A nanobody against TsaE

A lone tryptophan, set in a helix and accompanied by isoleucine and leucine side chains, marks the binding site considered here. The target is the tRNA threonylcarbamoyladenosine biosynthesis protein TsaE from Flavobacteriales, and the binder is a nanobody. All structures and binding effects below are computed, not measured in a laboratory.

Target sequence: MFFKYHLEEIKAAANYLDKNIQTSIVCFNGPMGSGKTTLISALCSKWNVKDLVSSPTFSIVNQYEILNKGSLFHFDFYRLNSIEEALDIGVEEYLDSGSICLIEWGERIKRLLPENINIVELILEENDFRTLKISHK

Starting binder: QLQLVESGGGLVQAGGSMRLSCAASGTISNYSVGWHRQAPGKQRELVAKILVFIITYDDSVKGRFTISRDNTKNTVYLQMNSLKVEDTAVYYCAAKNLHEGGETYWGQGTQVTVSS

Backbone model:
């Protein structure tokens, strides 16, 4: 499944994700600067998350509340030193909770990821375009 | 295997309302659930879904259709108001386990016909 968008069309990309993701755990893959956090922020905005969504690079995880509905977790494993650090913050408990988990740099915890997840790949294109690919692990 | 059975379809005049039900053979609390429809000569398209607590509607039905579920009855509902001829289709219930298997289970569908 592919969707091409310009950086200015981030809302259209978020709409496409909202319609096409099928799992509570979603990994966002792509190089630094590909727009993973920007896309996650747009998706969360579409889902009525009121808080400012930013990368939890140093804290590893941020929790957001959707009023009267539930919690959403945003992970960024870019600066993860070891898998032991992820275990220490209880990553497995988050992944098993049934809550929505949006994960950047999930390859750093590949051994901890469950089978049934969506992978969102961001591919840099010419002229500030991106191609978004959704697959199932 | 999860089995899904739709009911509530039929003939309705434009502007009317109809409620579809989807009874599941087992617990659906760990499933993403939804409704799709297929009009003659068209591809099956998403109408509405529940992913955990996130509800998504196709733009063509926003404000007119409401999806809900009752986990105690293992049932998913689609309330359809202000029906249009364009809503005429076979409506399918779908469920996908959030954590296991990865397959989508489908009902056999129920016909909704909106007459002008």
């Amino acid at each position: 499944m592919f969707f091409k968008y310009h950086l200015e069309e981030i809302k259209a990309a978020a709409n496409y994700l909202d319609k096409n993701i099928q799992t509570s755990i979603v990994c966002f893959n792509g190089p630094m600067g590909s727009g993973k956090t920007t896309l996650i922020s747009a998706l969360c905005s579409k889902w009525n998350v009121k808080d400012l969504v930013s990368s939890p690079t140093f804290s590893i995880v941020n929790q957001y509340e959707i009023l009267n509905k539930g919690s959403l977790f945003h992970f960024d494993f870019y600066r993860l030193n070891s898998i032991e650090e992820a275990l220490d913050i209880g990553v497995e408990e988050y992944l098993d909770s049934g809550s929505i988990c949006l994960i950047e740099w999930g390859e750093r915890i590949k051994r901890l990821l469950p089978e049934n997840i969506n992978i969102v790949e961001l591919i840099l294109e010419e002229n500030d375009f991106r191609t978004l690919k959704i697959s199932h692990k | 295997q999860l089995q899904l059975v739709e009911s509530g379809g039929g003939l309705v005049q434009a502007g009317g309302s109809m409620r579809l039900s989807c009874a599941a053979s087992g617990t659906i609390s760990n499933y993403s659930v939804g409704w799709h429809r297929q009009a003659p000569g068209k591809q099956r398209e998403l109408v509405a879904k529940i992913l955990v607590f996130i509800i998504t509607y196709d733009d063509s039905v926003k404000g007119r259709f409401t999806i809900s579920r009752d986990n105690t009855k293992n049932t998913v509902y689609l309330q359809m108001n202000s029906l249009k001829v364009e809503d005429t289709a076979v409506y399918y219930c779908a469920a996908k386990n959030l954590h296991e298997g990865g397959e989508t289970y489908w009902g056999q569908g129920t016909q909704v016909t909106v007459s002008s």

Numbering is sequential along each chain and follows no antibody scheme. The binder's CDR2 lays Leu51, Val52, Phe53 and Ile54 across the surface around target Trp47 and Ile100. Binder Lys49, Thr56 and Asp58 meet the target helix carrying Asp18 and Lys19, while CDR3 reaches target Gln22, Thr23, Asn116 and His136. Each design is made from, and compared with, the best so far, called the working design.

Following F53W, predicted affinity increases. In CDR2, Phe53 lies against target Ile66, Lys69, Gly70, Ser71 and Ile100. Tryptophan extends to target Trp47 and Leu72 and trades packing on Ser71 for a hydrogen bond to its backbone. The broader ring, with its NH donor, probably fits this patch more fully. This becomes the working design.

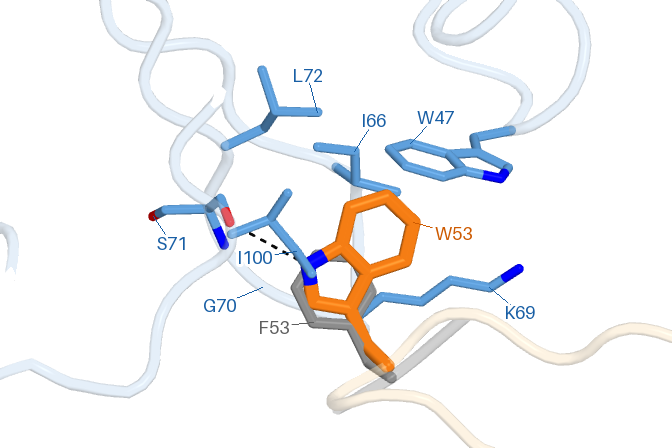
F53W, with the old side chain gray, the new one orange and target residues, including Trp47, Ser71 and Leu72, blue. The close-ups each come from a single predicted structure, whose polar contacts are dashed; a bond that most other predictions lack is treated as absent in the text.

Applied to this binder, L51K+T104Q is predicted to be highly detrimental. Leu51 rests on target Ile21 and Thr23, whereas Thr104 in CDR3 has no steady contact. The variant cannot be placed reliably on the target. A charge at a packed position is the likelier cause, though neither replacement is tested alone.

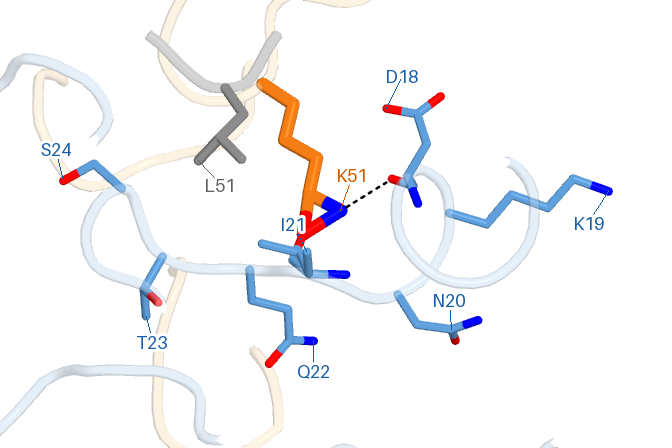
L51K beside target Ile21, Gln22 and Thr23.

The computed effect of W53Y+E100H is strongly unfavorable. Tyr53 keeps only target Lys69 and Gly70, giving up the hydrophobic partners and the Ser71 hydrogen bond, although binder Ile54 picks up target Ile66. Binder position 100 only grazes target Asn116 before and after. The lost packing may matter, but so may the change in CDR3.

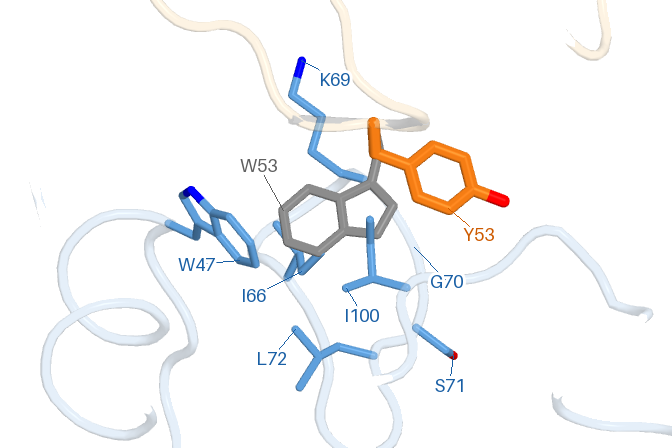
W53Y with target Trp47, Ile66, Lys69 and Gly70.

The modelled outcome of N97R is a large loss. This CDR3 residue bonds to target Asn116 through its backbone, and arginine keeps that bond while binder Glu100 adds another. The contacts do not explain the result.

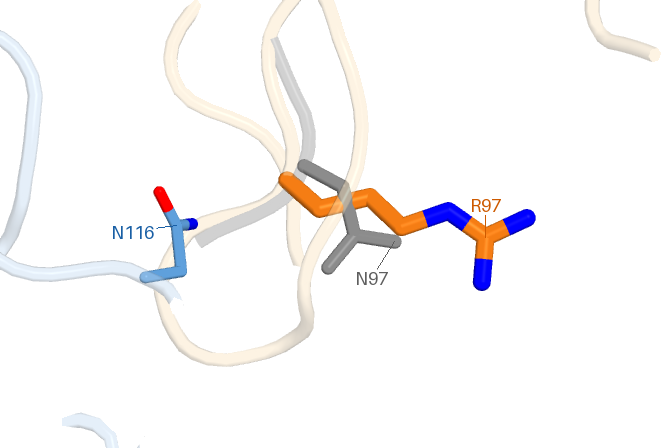
N97R next to target Asn116.

As a result of T56Q, much predicted affinity is lost. Thr56 in CDR2 hydrogen-bonds to target Asp18 and packs against Asp18 and Lys19. Glutamine is also polar, yet yields no dependable complex, suggesting that the spacing suits a short side chain.

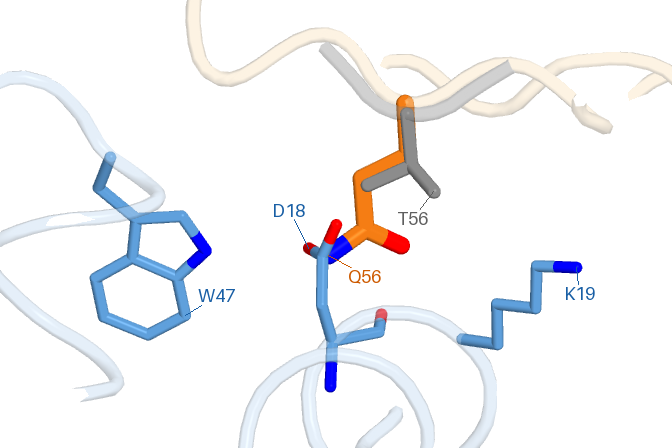
T56Q, laid onto the earlier design's pose, with target Asp18, Lys19 and Trp47.

Following H99S+E100G, expected affinity increases. Both CDR3 positions only brush target Asn116 before and after, and position 99 loses a faint contact with target Gly98. Nearby, binder Lys96 gains a hydrogen bond to Asn116. Smaller residues may let the loop settle better, though neither can be credited separately. Both enter the working design.

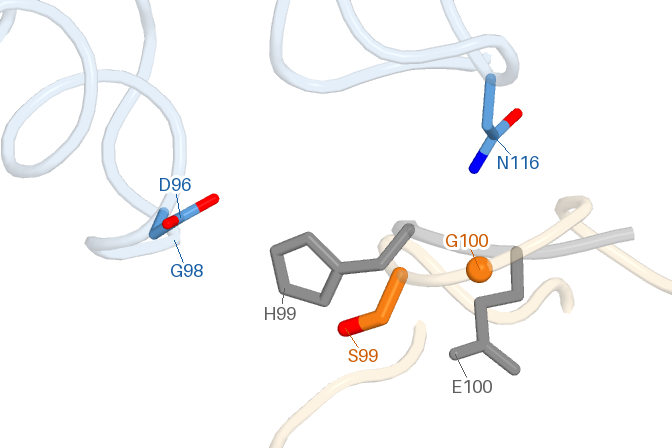
H99S+E100G near target Asp96, Gly98 and Asn116.

V52L+K96I+G101P is predicted to be beneficial. Leu52 keeps valine's contact with target Ile100 and adds Ser99. Ile96 stays on target Gln22 without lysine's bond to Asn116, and Pro101 remains peripheral. Binder Leu51 gains target Ile100, while Trp53 loses target Gly70 and the Ser71 bond. Fuller hydrophobic packing or a stiffer CDR3 could outweigh those losses. All three replacements are carried forward.

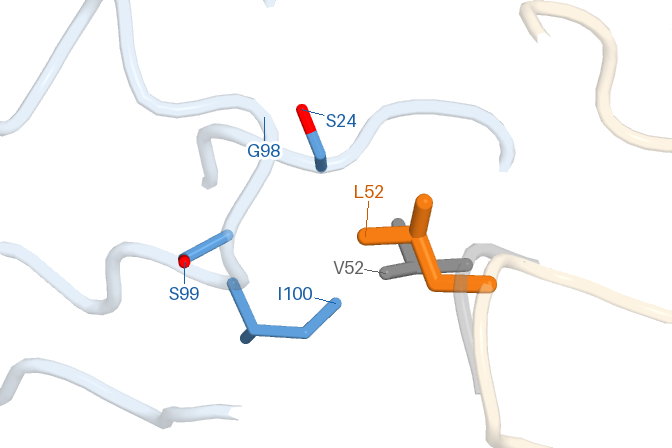
V52L with target Ser24, Ser99 and Ile100.

The computed effect of L51F+W53E+I54Y is strongly unfavorable. All three original CDR2 residues touch target Ile100, and Trp53 and Ile54 also touch target Trp47. No credible binding arrangement remains. Crowding by the new rings and a carboxylate against hydrophobic residues are both plausible causes.

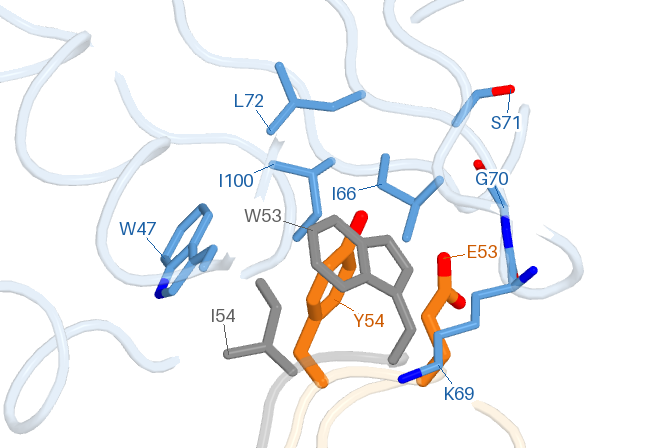
W53E+I54Y, laid onto the earlier design's pose, with target Trp47, Leu72 and Ile100.

The modelled outcome of L98T is a loss. Leu98 in CDR3 lies on target Thr23 and bonds through its backbone to Asn116. Threonine merely skims target Gln22, Ser24 and Asn116, although binder Leu51 gains Gln22. The longer, nonpolar leucine probably seats the loop better.

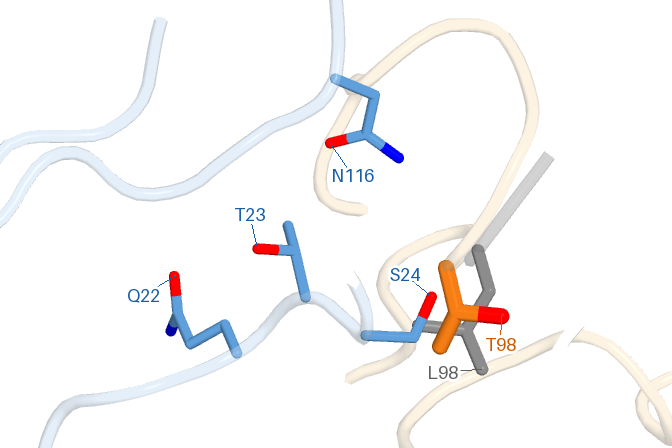
L98T with target Gln22, Thr23, Ser24 and Asn116.

With I96N, predicted affinity is neither clearly gained nor lost. Isoleucine packs against target Gln22, which asparagine hardly reaches, so this CDR3 contact seems to contribute little. The working design keeps Ile96.

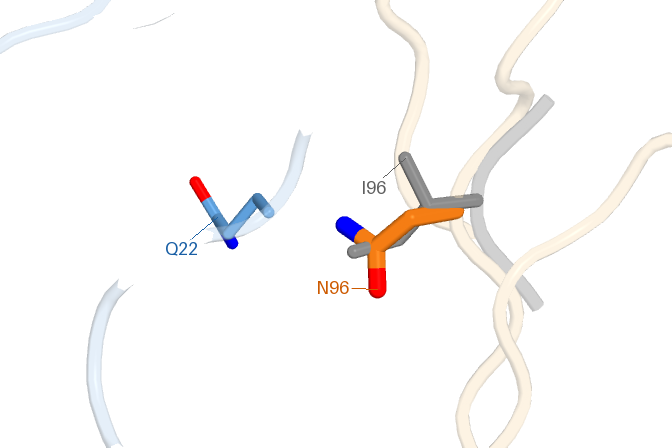
I96N beside target Gln22.

Following L51D+L52I+G100A, expected affinity decreases sharply. Leu51 and Leu52 together cover target Thr23, Ser99 and Ile100, while binder Gly100 grazes target Asn116. The variant has no reliable placement. Aspartate, like the earlier lysine, puts a charge at position 51, but the reshaped residue 52 or the loss of glycine could also contribute.

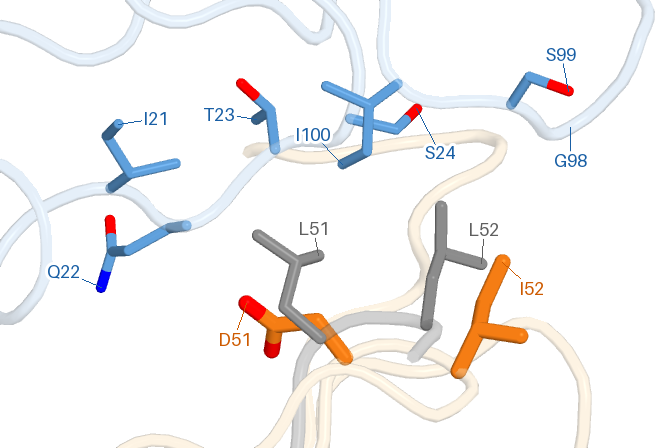
L51D+L52I, laid onto the earlier design's pose, with target Thr23, Ser99 and Ile100.

Applied to this binder, L52W is predicted to be highly detrimental. Leucine fits against target Ser99 and Ile100, whereas tryptophan gives no convincing complex. A space that accepts valine or leucine is probably too tight for an indole ring.

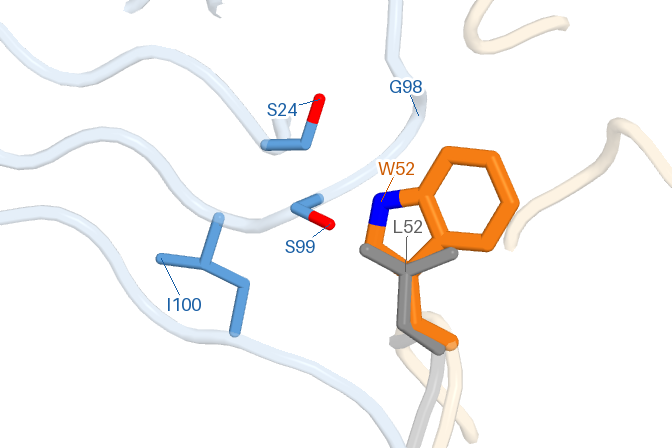
L52W with target Ser24, Gly98, Ser99 and Ile100.

The computed effect of K49Q is strongly unfavorable. Lys49 in CDR2 hydrogen-bonds to the backbone of target Asp18, Lys19 and Ile21, and leans on Lys19. With glutamine, the binder's placement becomes uncertain. Carbonyls exposed at the end of a helix suit a positive amino group, which a shorter, neutral amide probably cannot replace.

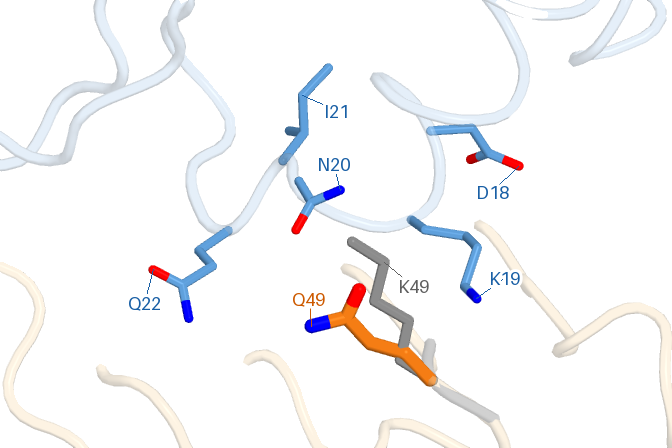
K49Q, laid onto the earlier design's pose, with target Asp18, Lys19 and Ile21.

The modelled outcome of L51F+L98T is a large loss. Phe51 keeps target Thr23 but loses Ile100, and binder Leu52, Trp53 and Ile54 lose target Ser99, Trp47 and Ile100, respectively. Thr98 touches target Thr23 and makes a backbone bond to Ser24 in place of Asn116. Since L98T alone costs less, the ring probably adds to the damage by displacing CDR2.

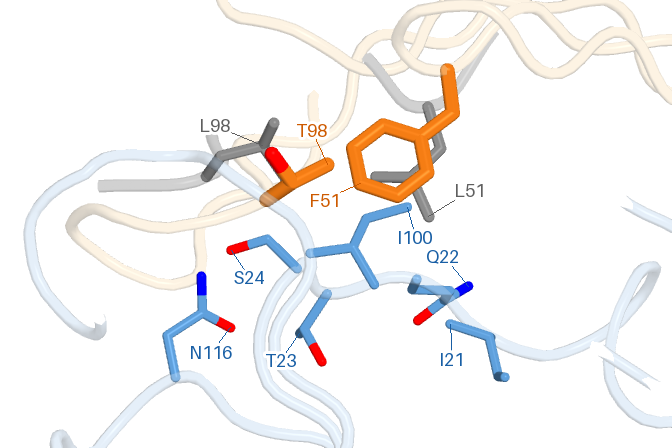
L51F+L98T with target Thr23, Ser24, Ile100 and Asn116.

As a result of G100D, much predicted affinity is lost. Either residue scarcely meets target Asn116, but binder Leu51 comes away from target Ile100. Local contacts explain little here. CDR3 may benefit from glycine's backbone freedom, or from the absence of a charge.

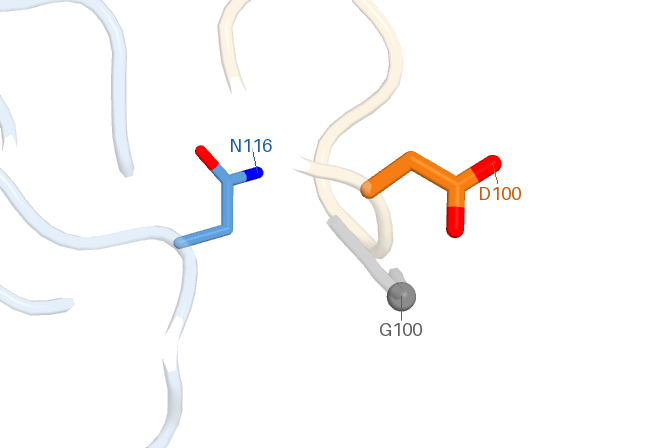
G100D near target Asn116.

Following T56K+L98D+G100Q, expected affinity decreases steeply. The replacements remove the hydroxyl facing target Asp18, the leucine on target Thr23 and a flexible CDR3 glycine, and no trustworthy complex emerges. Each position has already proved sensitive on its own, so the cause cannot be assigned to one.

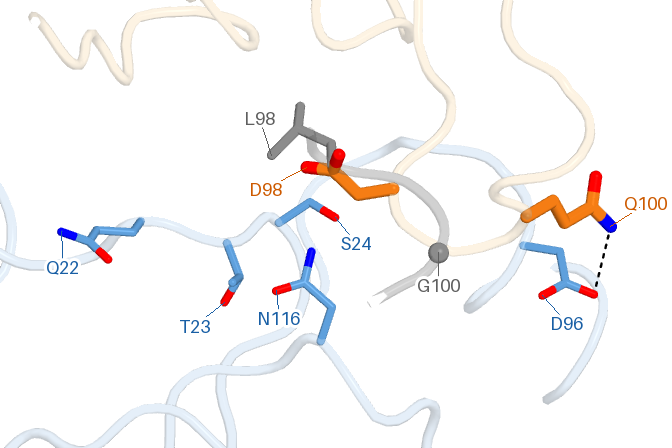
L98D+G100Q with target Thr23, Asp96 and Asn116.

W53I is predicted to be roughly neutral. Isoleucine retains target Ile66 and Lys69 and adds Gly70, but loses Trp47, Leu72 and Ile100. Meanwhile binder Leu52 gains target Ser24, and binder Ile54 gains target Ile66. The neighbors appear to compensate for a smaller side chain that is still hydrophobic. The working design keeps Trp53.

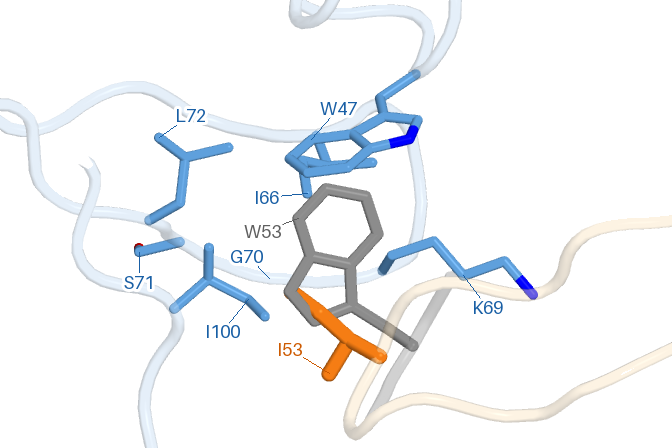
W53I with target Trp47, Ile66, Lys69 and Gly70.

The best design overall carries V52L+F53W+K96I+H99S+E100G+G101P. It is predicted to bind far better than the starting binder, and its interface is modelled with confidence.

Final binder: QLQLVESGGGLVQAGGSMRLSCAASGTISNYSVGWHRQAPGKQRELVAKILLWIITYDDSVKGRFTISRDNTKNTVYLQMNSLKVEDTAVYYCAAINLSGPGETYWGQGTQVTVSS

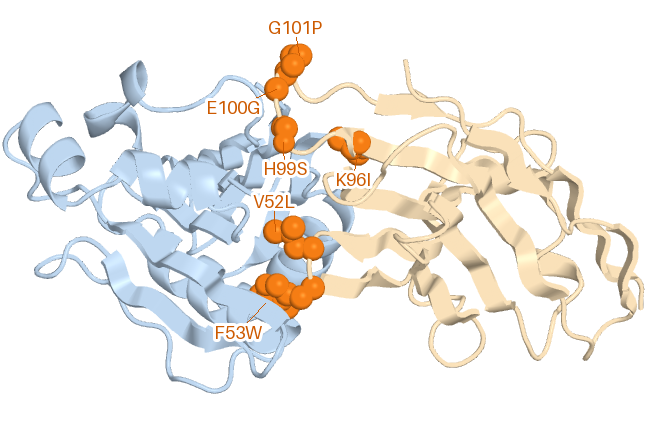
The final complex, with the target pale blue, the binder pale orange and side chains that differ from the start as orange spheres.

The predictions favor a hydrophobic CDR2 over target Trp47 and Ile100, with leucines at binder positions 51 and 52, isoleucine at 54 and tryptophan at 53, where isoleucine does about as well. Beside this patch they favor binder Lys49 for the target's exposed backbone and the short Thr56 for target Asp18. Binder Asp58 forms a salt bridge with target Lys19, though its contribution is untested. In CDR3 they favor Asn97 and Leu98 along target Asn116 and Thr23, with glycine at 100, while position 96 is more tolerant.

The changes to avoid, by these predictions, are a bulky ring at binder position 52, glutamine at 49 or 56, arginine at 97, threonine at 98 and aspartate at 100. Charges within the hydrophobic CDR2 stretch and a ring at 51 also look unfavorable, although that evidence comes only from combined replacements.